# Shaping a minibinder against a phiSA1p31-related protein

The target is a phiSA1p31-related protein from Streptomyces albidoflavus, possibly a single domain of it: MNEFKTGDRAMYEGETVTVLTEEVQTYYGGYRAYLVERAGGGAALILASNLTPAPRFTKGDTALFEGYRVKIMGGPYDGAGSMAGKVLYLVEYIDGPDAGKVRTLIGANLLPADDSTFGADRYPRGGLYQDRDGIRWRFTTDAGWSGDLMLGLGKGQRTLERVVMQWGPLIRQR

The starting binder has 75 residues: NSEEEIILINVRIRVQVRAESEGGRVLSQTRPLEVTVESGASEESIRRALEFVARIARLYARIIRRRLEARLEAQ

Modelled complex:
Amino acid sequence: MNEFKTGDRAMYEGETVTVLTEEVQTYYGGYRAYLVERAGGGAALILASNLTPAPRFTKGDTALFEGYRVKIMGGPYDGAGSMAGKVLYLVEYIDGPDAGKVRTLIGANLLPADDSTFGADRYPRGGLYQDRDGIRWRFTTDAGWSGDLMLGLGKGQRTLERVVMQWGPLIRQR
Amino acid sequence: NSEEEIILINVRIRVQVRAESEGGRVLSQTRPLEVTVESGASEESIRRALEFVARIARLYARIIRRRLEARLEAQ
Repeated sequence: MNEFKTGDRAMYEGETVTVLTEEVQTYYGGYRAYLVERAGGGAALILASNLTPAPRFTKGDTALFEGYRVKIMGGPYDGAGSMAGKVLYLVEYIDGPDAGKVRTLIGANLLPADDSTFGADRYPRGGLYQDRDGIRWRFTTDAGWSGDLMLGLGKGQRTLERVVMQWGPLIRQR
Repeated sequence: NSEEEIILINVRIRVQVRAESEGGRVLSQTRPLEVTVESGASEESIRRALEFVARIARLYARIIRRRLEARLEAQ
């Protein structure tokens, strides 16, 4: 059954996409569709029948559980019995009071933790970058950015990590 | 049967959202939303396809607007 919710990962023609909206009914044939976000940014309207579930996590991924980092050791697994209808992952806690322990957790309780490296060699300073939505950013410090929407009036900074995690990927402009 | 064939057309729409300052300067332009829908050739079928695409474009614009607002609010 190809039902998705906002935030779900799916596969479309070999590309992993992220579901942006609840299901949208098409104007003909009773077809069901989803507005999805492409891996490099932008969007497409894709029929539900052309999407397949993508696992939210694979072995080696880092996720967040109740504010602690965990490493995905296995899954997804289909729950049984009292867990019927749930997707489970085997995780190892990276930090917190349970660090080093291995537990089975419900996937819906995990948040993505993109642990890509952030630094000058990946995002050189002084460059102009375009984010997923076409908004432009320029690094001025390691602690933040000044974007075009901020128009140079000194309104707050954003950390590189936050910009990449929330609005990435960033593509260097010329 | 003179009316057995159904002619289908593809309606392909590319939508971009532009954010501008009060002075008209372009602040941002989104990467496109691409939509292809199949339509019959009748005027009514085409009208319905265009109305559907307009709804999807408005939905996309709303998502982009909320994302821009989030960037402005995050301090």

The site centers on the target's strand from Gly41 to Leu45, which pairs with the binder's second strand. Nearby, the target's Thr21, Val24, Leu35 and Tyr27 meet the binder's helix. Every structure and outcome here is a prediction, with no measured affinity behind it.

Each step makes a few swaps in the incumbent, the best design so far. They are carried forward only if the variant replaces it.

## 1. What do E34S, A49M and I56F do together?

The variant comes out far ahead in the prediction and becomes the incumbent, keeping all three swaps. On the binder's helix, Phe56 reaches the target's Leu35 as well as Val24 and Leu45, which Ile56 already touched. A broad ring plausibly covers this hydrophobic patch better.

As the pose shifts, the binder's Ser34 extends the backbone pairing from the target's Ala43 to Leu45, while Met49 only grazes the Tyr27 that Ala49 rested against. No single swap can take the credit.

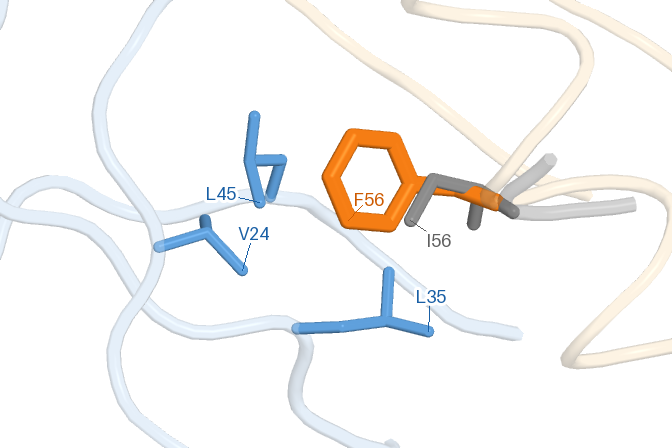
I56F beside the target's Val24, Leu35 and Leu45, with the old binder laid onto the new pose (old side chain gray, new orange, target blue). Dashes in these pictures mark polar contacts in a single prediction; only those that persist from model to model count as bonds in the text.

## 2. How does the binder respond to P32K, F52Q and E69K?

It ranks much lower. The binder's helical Phe52 lay against the target's Gln25, Thr26, Tyr27 and Leu45. Gln52 hydrogen-bonds to the backbone of Gln25 and Tyr27 but leaves Leu45, suggesting that polar bonds are a poor trade for nonpolar cover here. Lys32 keeps its strand pairing but loses proline's contact with the target's Gly42. Position 69 makes no lasting contact either way.

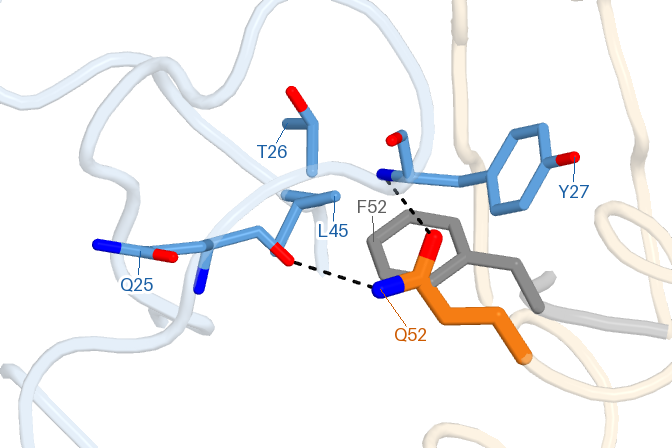
F52Q with the target's Gln25, Thr26, Tyr27 and Leu45.

## 3. What follows from S34V, S39Y and Y60N?

The calculation strongly disfavors them and finds no reliable pose, leaving only the old contacts to reason from. Tyr60, on the binder's helix, covered the target's Leu20, Gly42 and Ala43 and hydrogen-bonded to Glu37 and the Gly42 backbone. Asparagine is probably too short and polar to replace it, though the strand swaps may also contribute.

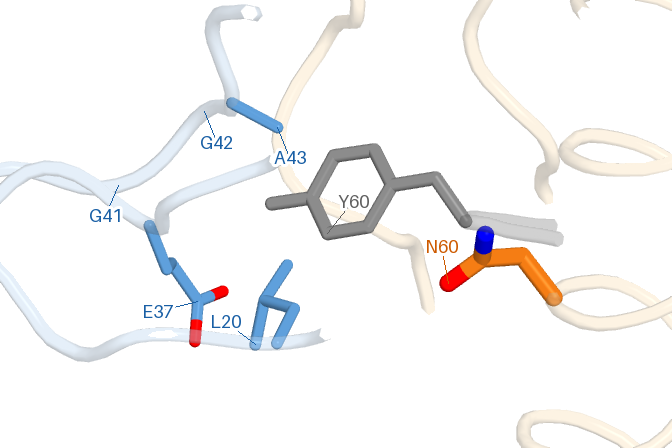
Y60N laid onto the earlier pose, near the target's Leu20, Glu37 and Gly41 to Ala43.

## 4. Where do L33E and F52M leave the design?

It falls far behind in the prediction, with no dependable placement on the target. Glu33 puts a charge where the binder's leucine met the methyl group of the target's Ala43. Met52 stays hydrophobic but lacks the flat ring that lay against the target's Tyr27. Either could be responsible.

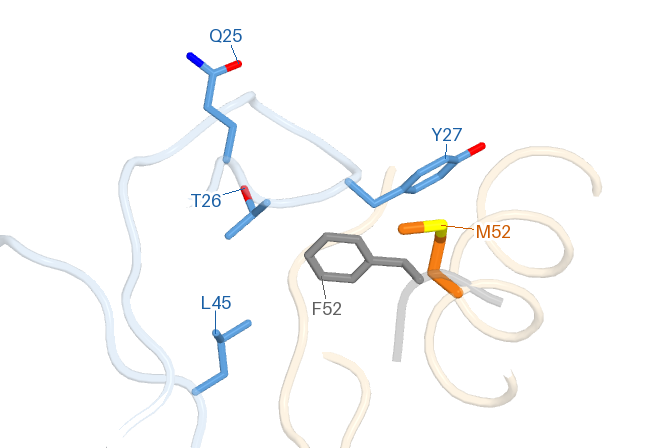
F52M laid onto the earlier pose, beside the target's Gln25 to Tyr27 and Leu45.

## 5. What about R31I and G40V?

The pair is predicted to be harmless but no better, so the incumbent stays. At one end of the binder's strand, Ile31 gives up arginine's contacts with the target's Gly41 and Gly42. At the other, Val40 settles against the target's Tyr28, which glycine only brushed, and Glu38 gains a hydrogen bond to the target's Tyr31. Losses and gains may cancel.

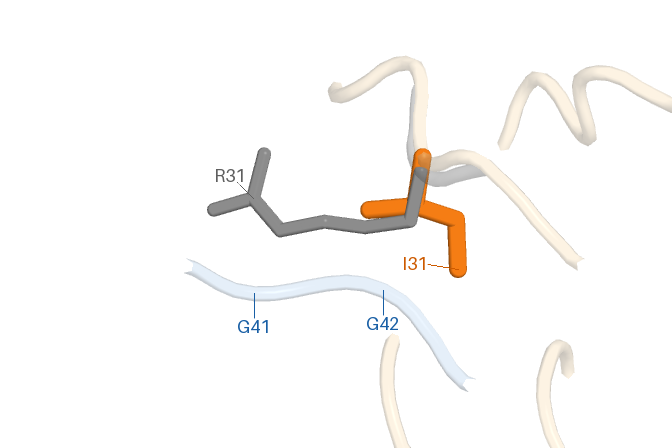
R31I near the target's Gly41 and Gly42.

## 6. How do Y60L, R66F and E73D fare?

This variant is less likely to bind, by the model. The binder's Leu60 retains Ala43 but loses the target's Leu20 and Gly42, along with tyrosine's hydrogen bonds. Farther along the helix, Phe66 meets the target's Met165, and Asp73 forms a salt bridge with its Arg162. These outlying gains apparently cannot repay the thinner packing at the main site.

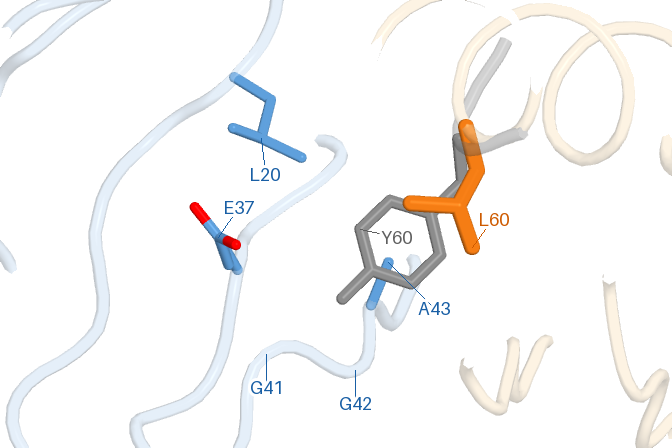
Y60L with the target's Leu20, Glu37 and Gly41 to Ala43.

## 7. What comes of E38P, A41D and I63V?

The design ranks lower. Pro38, on the binder's strand, adds the target's Tyr27 to an existing contact with Tyr28, while Asp41, in a loop, stays clear of the target. The shorter Val63 scarcely reaches the target's Leu20, and in the shifted pose the binder's Leu59 loses Thr21 and its Ile6 loses Tyr28. Looser packing may explain the decline.

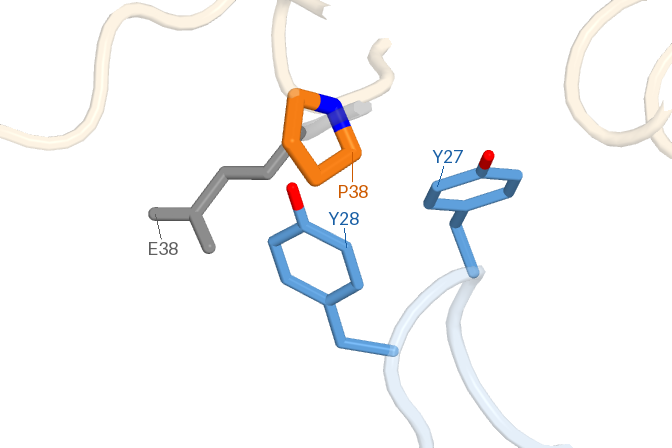
E38P beside the target's Tyr27 and Tyr28, with the old binder laid onto the new pose.

## 8. How does the interface take F56W and E69R?

These swaps are predicted to be harmful. The binder's Trp56 keeps the target's Val24 and Leu45 but trades Leu35 for Thr26, and neighboring Phe52 comes off Leu45. Position 69 again has no lasting contact, so the likelier cause is a ring too bulky for this patch.

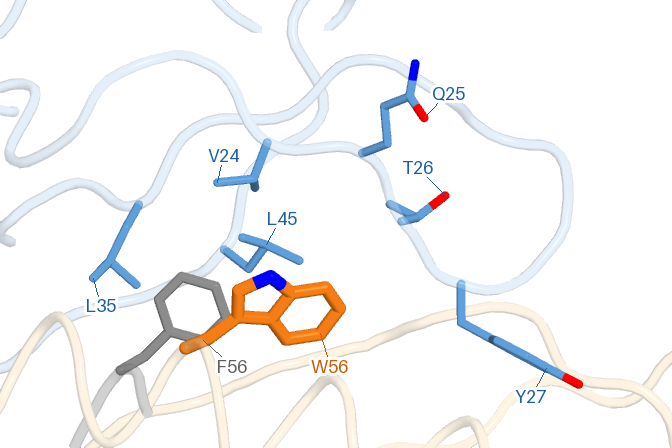
F56W among the target's Val24 to Tyr27, Leu35 and Leu45.

## 9. What happens with S34E, S39A and M49A?

The variant ranks far lower, and its pose is uncertain. The binder's Ser34 paired with the target through backbone atoms, which glutamate also has, while Ser39 and Met49 only skimmed the target's Tyr28 and Tyr27. These contacts do not explain so large a drop.

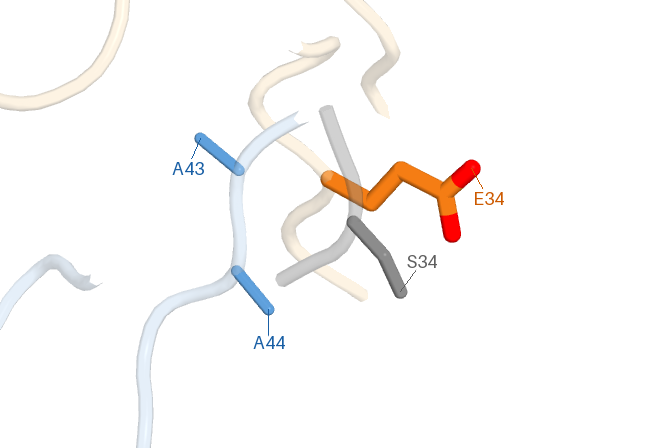
S34E laid onto the earlier pose, beside the target's Ala43 and Ala44.

## 10. What is the effect of L33E, Y60M and E69L?

Binding becomes much less likely, by the model, and no convincing pose emerges. The binder's Leu33 and Tyr60 both touched the target's Ala43. Introducing a charge at one and removing the ring at the other plausibly undermines that shared contact. Glu69 had no steady partner to lose.

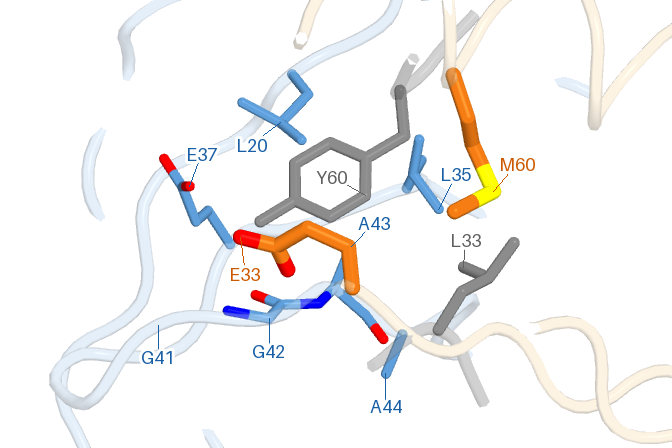
Y60M and L33E laid onto the earlier pose, near the target's Leu20, Leu35, Glu37 and Gly41 to Ala44.

## 11. How do S34E and Y60W compare with the incumbent?

They come out ahead in the prediction, and both are carried into a new incumbent. The binder's Trp60 lacks tyrosine's hydrogen bonds but lies against the target's Leu20, Glu37, Gly42 and Ala43. Broad aromatic cover seems to matter more than the hydroxyl, perhaps because glycine and alanine leave room for a ring.

The binder's Glu34 keeps the backbone pairing with Ala43 and Leu45, so that pairing does not require serine. Neither swap is tested alone.

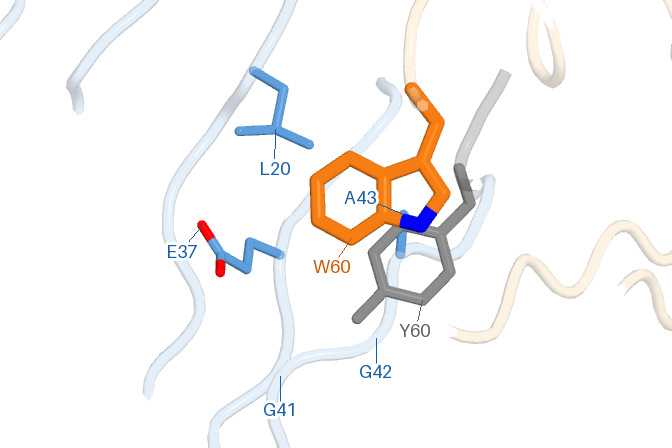
Y60W with the target's Leu20, Glu37 and Gly41 to Ala43.

## 12. What do L33Y and F52Y bring?

They are heavily disfavored by the calculation. The binder's Tyr33 adds the target's Leu35 and Ala44 to its Ala43 contact, and Tyr52 hydrogen-bonds to the target's Gln25 backbone while keeping most of its packing. Yet the binder's Glu34 loses its backbone bond to Leu45. The added bulk may disturb the strand pairing.

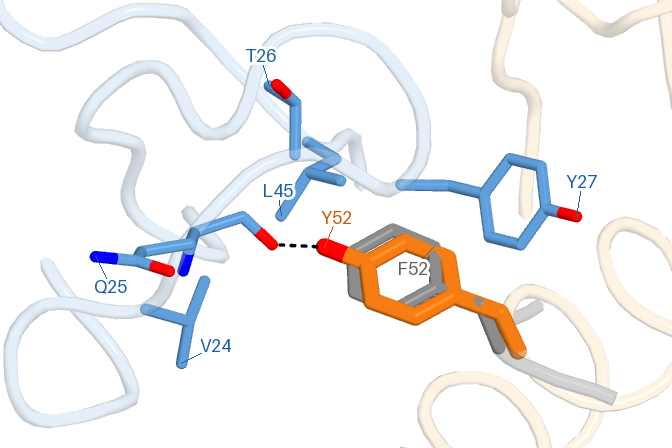
F52Y beside the target's Val24 to Tyr27 and Leu45.

## 13. Where do W60N and R66S lead?

The design drops far behind in the prediction and cannot be placed reliably. The binder's Arg66 had no stable contact, so suspicion falls on losing Trp60 from the target's Leu20, Glu37, Gly42 and Ala43. This echoes the asparagine of step 3.

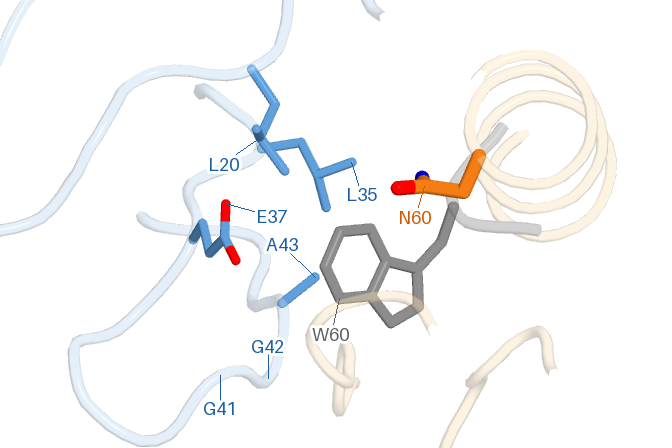
W60N laid onto the earlier pose, near the target's Leu20, Leu35, Glu37 and Gly41 to Ala43.

## 14. How does the model treat E4M, L33Y and L59N?

It ranks the variant much lower, without a trustworthy pose. The binder's Glu4, in a loop, hardly met the target's Tyr28. More plausible causes are Tyr33 crowding the strand by the target's Ala43, and polar Asn59 replacing a helical leucine that rested on the target's Thr21 and Leu35.

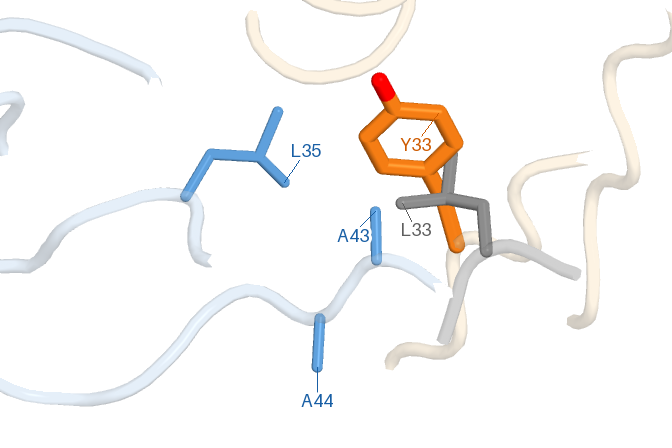
L33Y laid onto the earlier pose, beside the target's Leu35, Ala43 and Ala44.

## 15. What results from V35W, I63Y and R67Q?

The set is predicted to be very harmful, and the pose is unresolved. The binder's Val35 and Ile63 fitted against the target's Leu45 and Leu20, respectively, where large rings may lack room. Neutral Gln67 also cannot keep arginine's salt bridge to the target's Glu37.

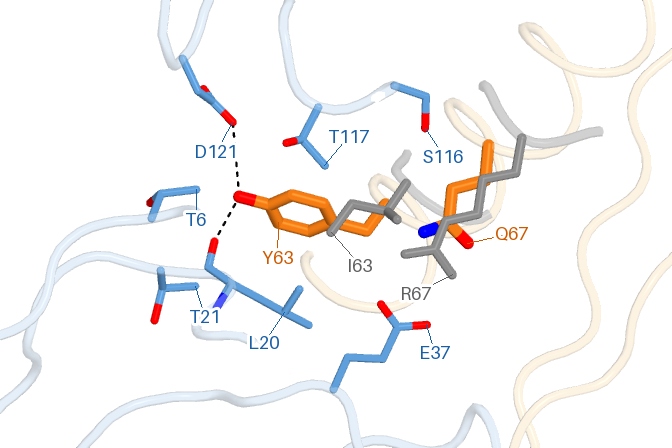
I63Y and R67Q laid onto the earlier pose, with target residues including Leu20, Thr21 and Glu37.

## The resulting design

The best design overall comes from step 11: NSEEEIILINVRIRVQVRAESEGGRVLSQTRPLEVTVESGASEESIRRMLEFVARFARLWARIIRRRLEARLEAQ

It ranks far above the start and has a confidently predicted interface. With position 34 back to glutamate, its net swaps are A49M, I56F and Y60W.

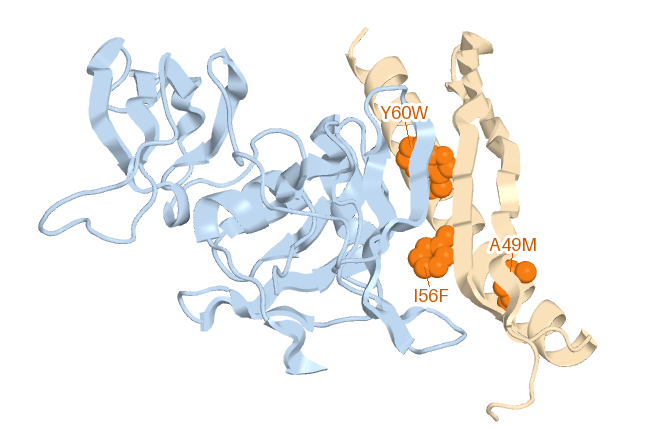
The final complex, target pale blue and binder pale orange, with side chains that differ from the start as orange spheres.

## What does this target want?

The predictions favor a binder strand whose positions 32 and 34 pair with the backbone of the target's Ala43 and Leu45, with modest hydrophobic side chains at Leu33 and Val35.

On the binder's helix, they favor aromatics sized to each patch: Phe52 against the target's Gln25 to Tyr27 and Leu45, Phe56 over Val24, Leu35 and Leu45, and Trp60 over Leu20, Gly42 and Ala43. Around these, the binder's Met49, Leu59 and Ile63 pack against Tyr27, Thr21 and Leu20, respectively, and Arg67 balances the charge of the target's Glu37.

Because the swaps come in groups, the cautions are inferences. The predictions argue against charge or extra bulk at binder position 33, added polarity at 52, tryptophan at 56 and nonaromatic residues at 60. New contacts at the margins do not appear to make up for disturbing this core.